# Mutating a nanobody against a NifU N-terminal domain protein

Target sequence: MEDELYKEYILQTYRNPRNKYAIIDPDVIGKESNTLCGDEITIYAHVHNGVVTTMSFTGDGCAISQAASSLLTEYAKGKQLKEIQNMTHKDIEQLLGISLSMVRARCALLPIHALRHAKKVAHNNTYVGN

Starting nanobody: EVQLVESGGGLVQPGGSLRLSCAASDYLSSFALAGWYRQAPGKGREFVAAIDESGSPNYADSVKGRFTISRDNSKNTVYLQMNSLRAEDTAVYYCAALESVDTYRSYWGQGTQVTVSS

The two are predicted to dock like this:
């Protein structure tokens, strides 16, 4: 059984997430869903020379997937995108501060899987963005 | 190629209201996101609001409770209702959209000026 303090930390992160907003003009965008429980996460990023400058997420899901998305997007700032895409189950457990069952690990890995399937966004040249 | 055309900007007194429109040249329902950024003189471009294909809105903290984003797919138009306007809302407002077909592509409008002044 997981520690009650860690459960409350995850719930607080779920209720007050960091980086939960859309980016309309991202450099990369990735979606992933868990059809068994209806979770869906979209990850947006601005990337410069392979380094994440901004990362955000939207979507609905369980407290674990939402907390993982919030913590991952904050952690990713200033890191190589490939480094984030290569994070493992153990890396996500470390980020959340808990050990995960197989079911919860699926939820926690949702944002990583979204990034692994991310696609580049082509920008319209009408405006050169910021 | 999609074109986005903003309208509805103008001069308004503090506490007043404006409604911005963004007309798309193609089916708005094919966009994963559409919404608004703004840029005040001497500042960087700032997110204002977005609406996804299901109609779920997202707002910057600075505009929550005062601005409402909506979309009308039958008119290929996104709206920004701006109430309780303040001097700090003065900016050029840009429509933006993220199209999702085989690949993702983002588009920007030319901008419309909103000036809040007594």
């Amino acid at each position: 059984m997981e520690d009650e303090l860690y459960k409350e930390y995850i719930l607080q992160t779920y209720r007050n997430p960091r980086n939960k907003y859309a980016i309309i003009d991202p450099d990369v965008i990735g979606k992933e869903s868990n059809t068994l429980c209806g979770d869906e996460i979209t990850i947006y990023a601005h990337v410069h020379n392979g380094v994440v400058t901004t990362m955000s997420f939207t979507g609905d899901g369980c407290a674990i997937s939402q907390a993982a998305s919030s913590l991952l997007t904050e952690y990713a700032k200033g890191k190589q995108l490939k480094e984030i895409q290569n994070m493992t189950h153990k890396d996500i457990e470390q980020l959340l501060g808990i050990s995960l069952s197989m079911v919860r690990a699926r939820c926690a890995l949702l944002p990583i899987h979204a990034l692994r399937h991310a696609k580049k966004v082509a920008h319209n040249n009408t405006y050169v963005g910021n | 190629e999609v074109q986005l055309v903003e309208s509805g900007g103008g001069l308004v007194q503090p506490g007043g209201s404006l409604r911005l429109s963004c007309a798309a040249s193609d089916y708005l329902s094919s966009f994963a996101l559409a919404g608004w950024y703004r840029q005040a003189p001497g500042k960087g471009r700032e997110f204002v609001a977005a609406i996804d294909e299901s109609g779920s809105p997202n707002y910057a903290d600075s505009v929550k409770g005062r601005f409402t984003i909506s979309r009308d797919n039958s008119k290929n138009t996104v709206y920004l209702q701006m109430n309780s306007l303040r001097a700090e809302d003065t900016a050029v407002y840009y429509c933006a959209a993220l199209e999702s077909v085989d690949t993702y592509r983002s588009y920007w409008g030319q901008g419309t000026q909103v000036t809040v002044s007594s």

The target was a NIF system FeS cluster assembly NifU N-terminal domain-containing protein from the Parcubacteria group. Residues are numbered sequentially along each chain, not by an antibody scheme.

The site combined two target loops, one around Ile24 and Asp25 and one near the C-terminus, with neighbouring strand residues such as Ile29 and Tyr44. Several nanobody side chains surrounded target Ile24, while the CDR3 backbone hydrogen-bonded to the backbone of target Ala122 and Asn124.

All structures and outcomes here were computed, and none was checked by experiment. A script chose the mutations, and each round was compared with the baseline, the best design up to that point.

## Round 1: Ala96Asp + Leu98Val

Both mutations fell in CDR3. Ala96 rested against target Ile24, and Leu98 against target Ile24, Pro26 and Val121.

The pair brought a large predicted loss and was dropped. The variant could not be placed reliably on the target. Burying a charge beside an isoleucine is probably costly, but shortening the leucine may also have mattered.

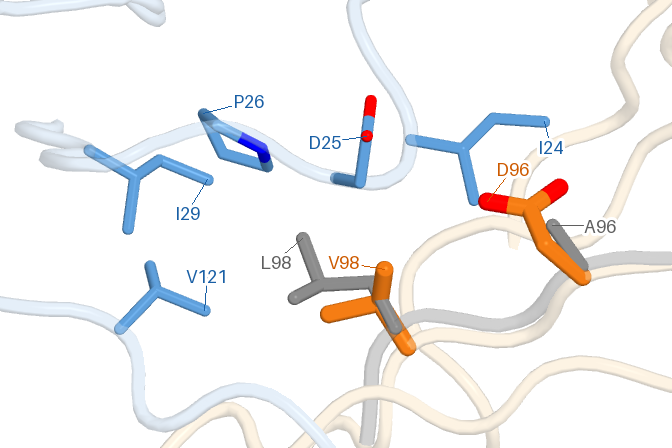
Ala96Asp + Leu98Val overlaid on the baseline pose, with old side chains in gray, new ones in orange, and target Ile24, Asp25, Pro26, Ile29 and Val121 in blue. Each close-up shows one of several predicted models, with close polar atoms joined by dashes; some don't hold up in repeat predictions, and the text doesn't count them.

## Round 2: Ala32Gln + Ser106Thr

Ala32 in CDR1 had no lasting target contact. Ser106 in CDR3 lay against target Asp25, hydrogen-bonded to His123, and paired backbones with Ala122 and Asn124.

This variant outperformed the start in silico and became the baseline. Gln32 formed a hydrogen bond to target Lys31. Thr106 lost the His123 bond but now touched target Ile24 and bonded to its backbone, while binder Leu98 let go of target Pro26 and Val121. Threonine adds a methyl while keeping a hydroxyl, which may suit this partly greasy spot, though either mutation could have supplied the gain.

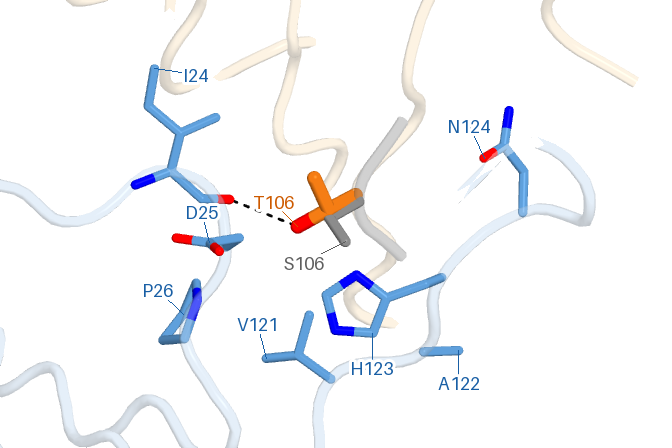
Ser106Thr among target Ile24 to Pro26 and Val121 to Asn124.

## Round 3: Arg105Gly

Arg105 in CDR3 leaned on target Ala122 and His123 and hydrogen-bonded to the His123 backbone.

Glycine was predicted to be strongly deleterious, so arginine stayed. Gly105 only grazed target Val121, Ala122 and Asn124, although binder Tyr94 picked up target Tyr127. Removing the side chain probably cost useful packing and may have loosened the CDR3 stretch that paired with the target backbone.

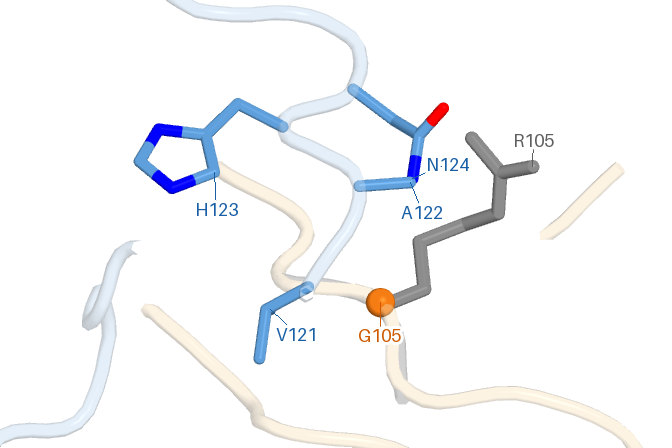
Arg105Gly beside target Val121, Ala122, His123 and Asn124.

## Round 4: Ala34Val + Tyr104Met

Ala34 in CDR1 just brushed target Ile24. Tyr104 in CDR3 nestled against target Ile29, Lys119 and Val121, with a backbone bond to Ala122.

The variant underperformed in silico and was set aside. Both new residues kept the old contacts. Elsewhere, binder Asn58 bonded to the target Ala22 backbone and binder Leu98 regained its lost partners, but binder Gln32 lost target Lys31 and binder Arg105 lost target Ala122. Methionine may fit less snugly than a ring, although its effect was not isolated.

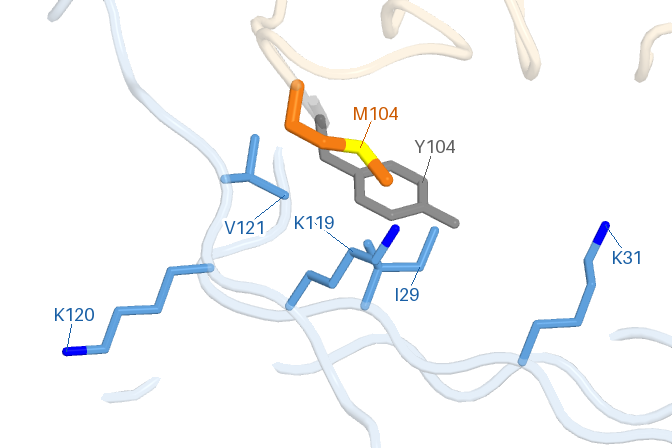
Tyr104Met near target Ile29, Lys31 and Lys119 to Val121.

## Round 5: Tyr104Val

The same tyrosine, lying against target Ile29, Lys119 and Val121, now changed alone.

The result was a predicted loss, and the baseline held. Val104 kept the backbone bond but no longer reached target Ile29. Again, binder Leu98 recovered its partners and binder Gln32 lost its hydrogen bond. A broad aromatic ring probably covers this nonpolar patch better than either aliphatic replacement.

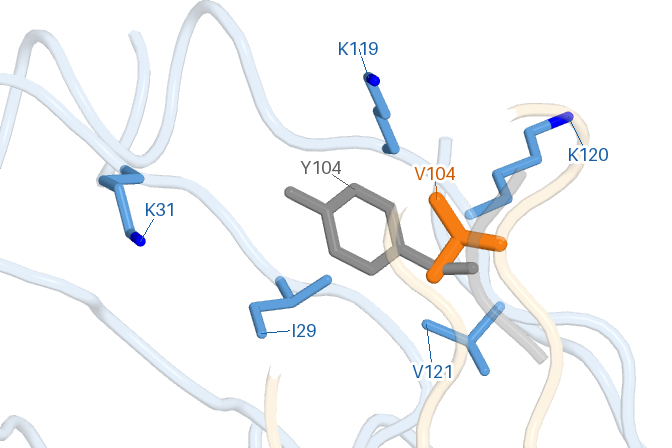
Tyr104Val with target Ile29, Lys31 and Lys119 to Val121.

## Round 6: Leu33Met + Thr106Tyr

Leu33 in CDR1 contacted target Ala22, Ile24 and Tyr44. Thr106 in CDR3 bridged the target loops, meeting Ile24 and Asp25 on one and Ala122 and Asn124 on the other.

A large predicted loss ruled the pair out, and no dependable complex emerged. Tyrosine may be too bulky for the space between the loops, but the methionine could share responsibility.

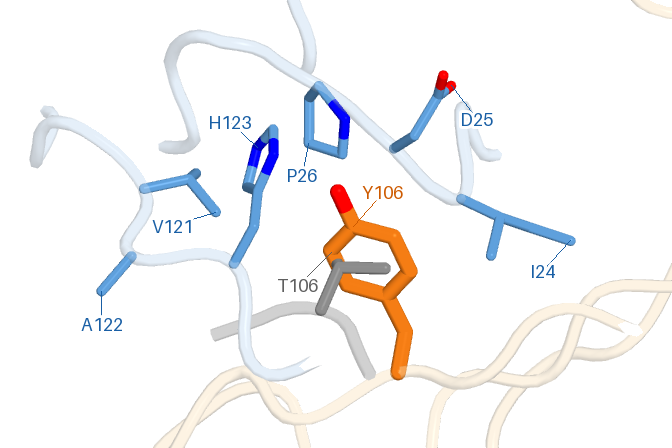
Thr106Tyr among target Ile24 to Pro26 and Val121 to His123.

## Round 7: Leu33Phe + Leu98Val

Binder Leu33 still touched target Ala22, Ile24 and Tyr44, while binder Leu98 rested on Ile24.

This variant underperformed by a wide margin in silico and was discarded. Its position on the target was too uncertain to read contacts from. Crowding by phenylalanine and the shorter reach of valine are both plausible causes.

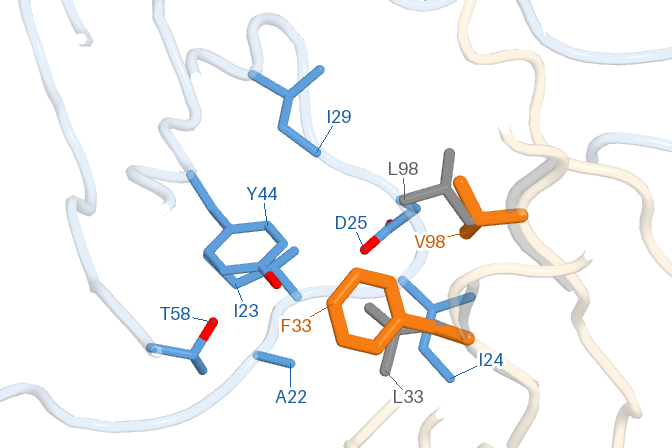
Leu33Phe + Leu98Val overlaid on the baseline pose, near target residues including Ala22, Ile24 and Tyr44.

## Round 8: Pro57Thr

Pro57 in CDR2 made no consistent contact with the target.

The mutation was predicted to be beneficial and joined the baseline. Thr57 did not engage the target either, but other residues shifted. Binder Leu33 traded target Tyr44 for Ile23, binder Leu98 regained target Pro26, and the backbone of binder Ser100 replaced Gln32 as the partner of target Lys31. Removing proline may have let the backbone relax, but the contacts do not clearly explain the gain.

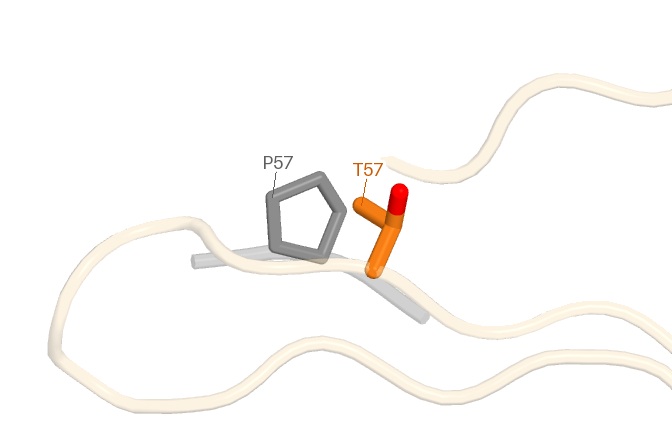
Pro57Thr, with no target residue close enough to draw.

## Round 9: Leu33Ala

In the new baseline, Leu33 of CDR1 sat against target Ala22, Ile23 and Ile24.

Trimming it gave a predicted gain, and alanine was carried forward. Ala33 only skimmed Ala22 and Ile24, while its neighbour Gln32 hydrogen-bonded to target Lys31 and Tyr44 and lay against that tyrosine. A smaller side chain may have allowed CDR1 to settle more comfortably, even at the price of its own contacts.

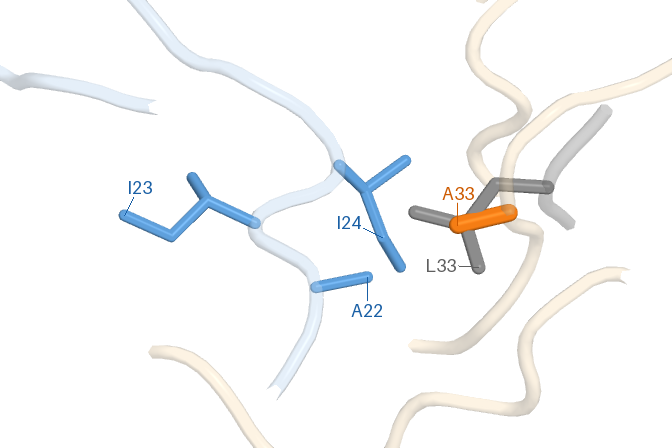
Leu33Ala beside target Ala22, Ile23 and Ile24.

## Round 10: Ala50Tyr + Ala96Trp

Ala50 in CDR2 pressed against target Ile24, which Ala96 in CDR3 now touched only lightly.

Together the mutations were predicted to be strongly deleterious, and both alanines stayed. No reliable binding arrangement was found. There was probably too little room around Ile24 for one or both aromatic side chains.

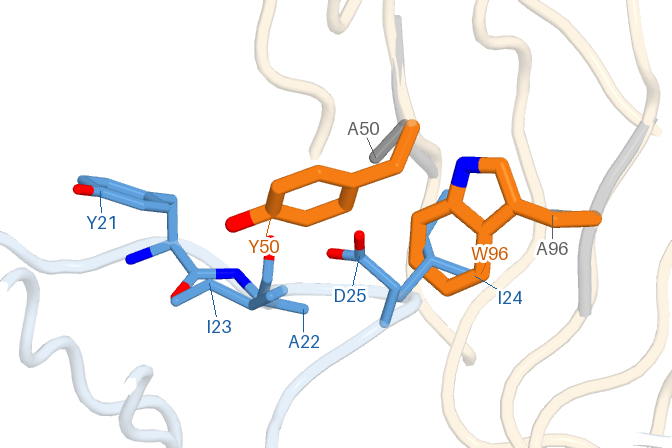
Ala50Tyr + Ala96Trp overlaid on the baseline pose, alongside target Tyr21 to Asp25.

## Round 11: Ala34Met + Val101Thr

Ala34 in CDR1 made glancing contact with target Ile24, and Val101 in CDR3 had no regular target partner.

The pair was predicted to be neutral and was not kept. Both positions remained peripheral, which may explain the tolerance, although binder Tyr104 lost contact with target Val121.

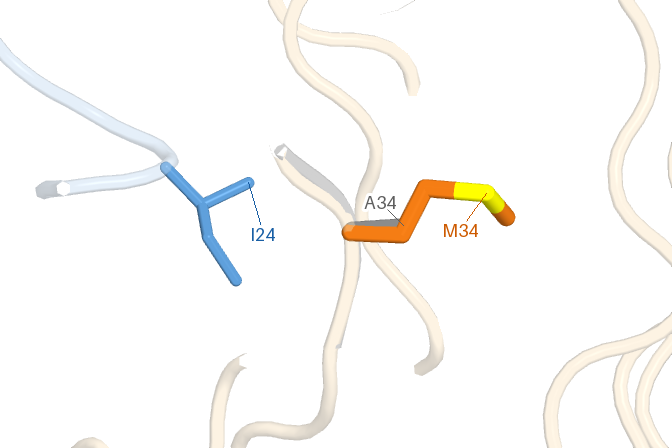
Ala34Met next to target Ile24.

## Round 12: Val101Thr

Binder Val101, with no lasting hold on the target, was then mutated alone.

The variant roughly matched the baseline in silico, so valine remained. Thr101 found no steady partner, and a new hydrogen bond from the backbone of binder Asp102 to target Lys119 brought no evident benefit.

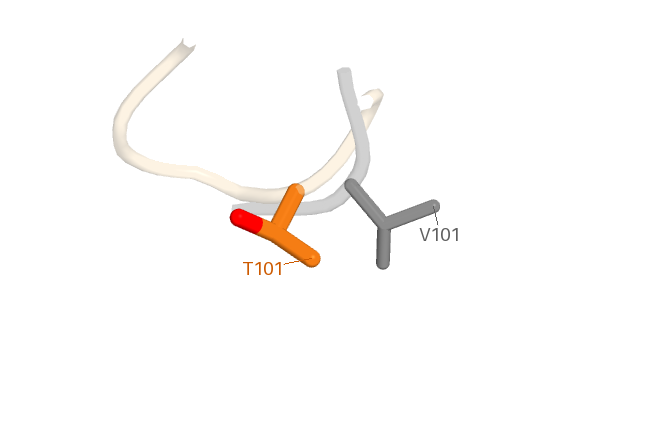
Val101Thr, with no target residue near enough to show.

## Round 13: Gln32Asn

Gln32 in CDR1 hydrogen-bonded to target Lys31 and Tyr44 and also rested against Tyr44.

Shortening it produced neither a clear predicted gain nor a loss, and glutamine was retained. Asn32 kept the Lys31 bond but gave up Tyr44, suggesting that the tyrosine contacts were dispensable.

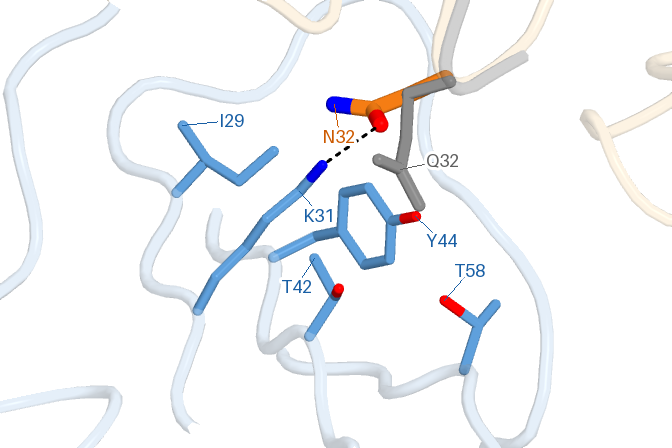
Gln32Asn facing target Ile29, Lys31, Thr42, Tyr44 and Thr58.

## Round 14: Ser56Asn

Ser56 in CDR2 had no persistent target contact.

This swap was predicted to be neutral, leaving the baseline unchanged. Asn56 also stayed clear of the target, where one small polar residue probably serves as well as another.

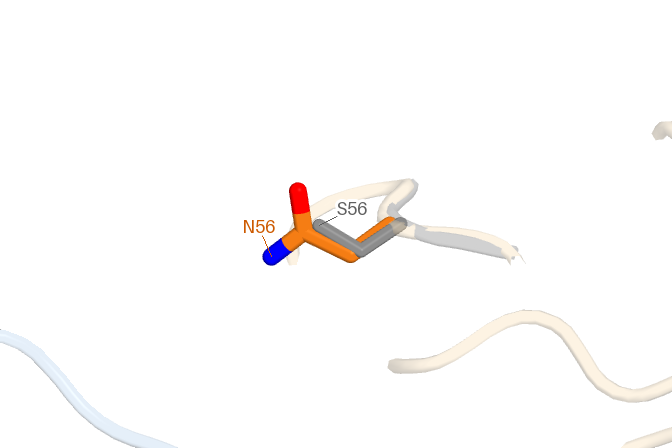
Ser56Asn, with no target residue within drawing range.

## Round 15: Ala33Ser + Gly35Ser

Both residues belonged to CDR1. Ala33 lightly touched target Ala22 and Ile24, and Gly35 brushed Ile24.

The serines caused a large predicted loss and were rejected, with no trustworthy placement on the target. Hydroxyls may be unwelcome beside Ile24, or binder position 35 may lack room for a side chain. Neither mutation was tried alone.

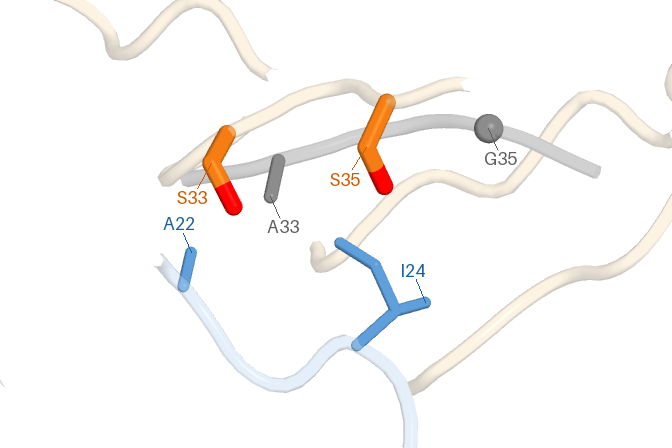
Ala33Ser + Gly35Ser near target Ala22 and Ile24.

## The final design: Ala32Gln + Leu33Ala + Pro57Thr + Ser106Thr

The best design came from round 9. It far outperformed the start in silico, and its interface was predicted with confidence.

Final nanobody: EVQLVESGGGLVQPGGSLRLSCAASDYLSSFQAAGWYRQAPGKGREFVAAIDESGSTNYADSVKGRFTISRDNSKNTVYLQMNSLRAEDTAVYYCAALESVDTYRTYWGQGTQVTVSS

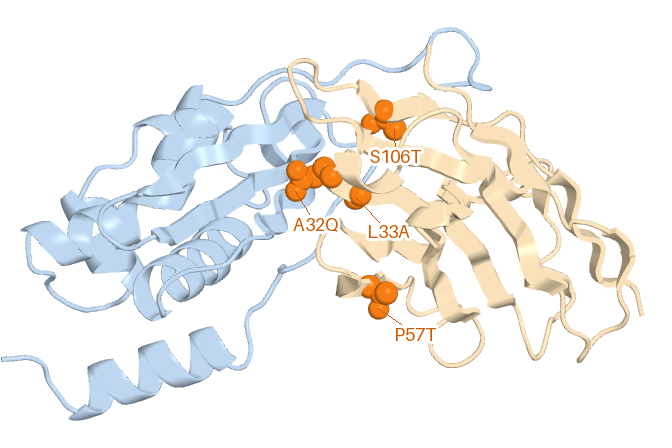
The whole final complex, with the target in pale blue, the binder in pale orange, and side chains that differ from the start as orange spheres.

## What this target wants from a binder

The predictions favor a CDR3 that pairs backbones with target Ala122 and Asn124. Along that binder stretch, they favor aromatic Tyr104 over target Ile29, Lys119 and Val121, long Arg105 against target His123, and compact, hydroxyl-bearing Thr106 between the loops.

Around target Ile24, they favor small binder residues without polar side chains (Ala33, Gly35, Ala50 and Ala96), with hydrophobic Leu98 alongside. At binder position 32, either glutamine or asparagine could reach target Lys31. Threonine was preferred to proline at 57, while 34, 56 and 101 tolerated some change.

The binder framework also took part, though it was never mutated. Its Tyr37 and Trp108 met target Asp25, and its Arg45 and Tyr94 reached the target tail around Tyr127 and Val128.

The predictions argue against replacing binder Tyr104 with a small aliphatic residue or stripping Arg105 to glycine. They also disfavor adding bulk, charge or hydroxyls at the small positions enclosing target Ile24, though that evidence came mostly from paired mutations.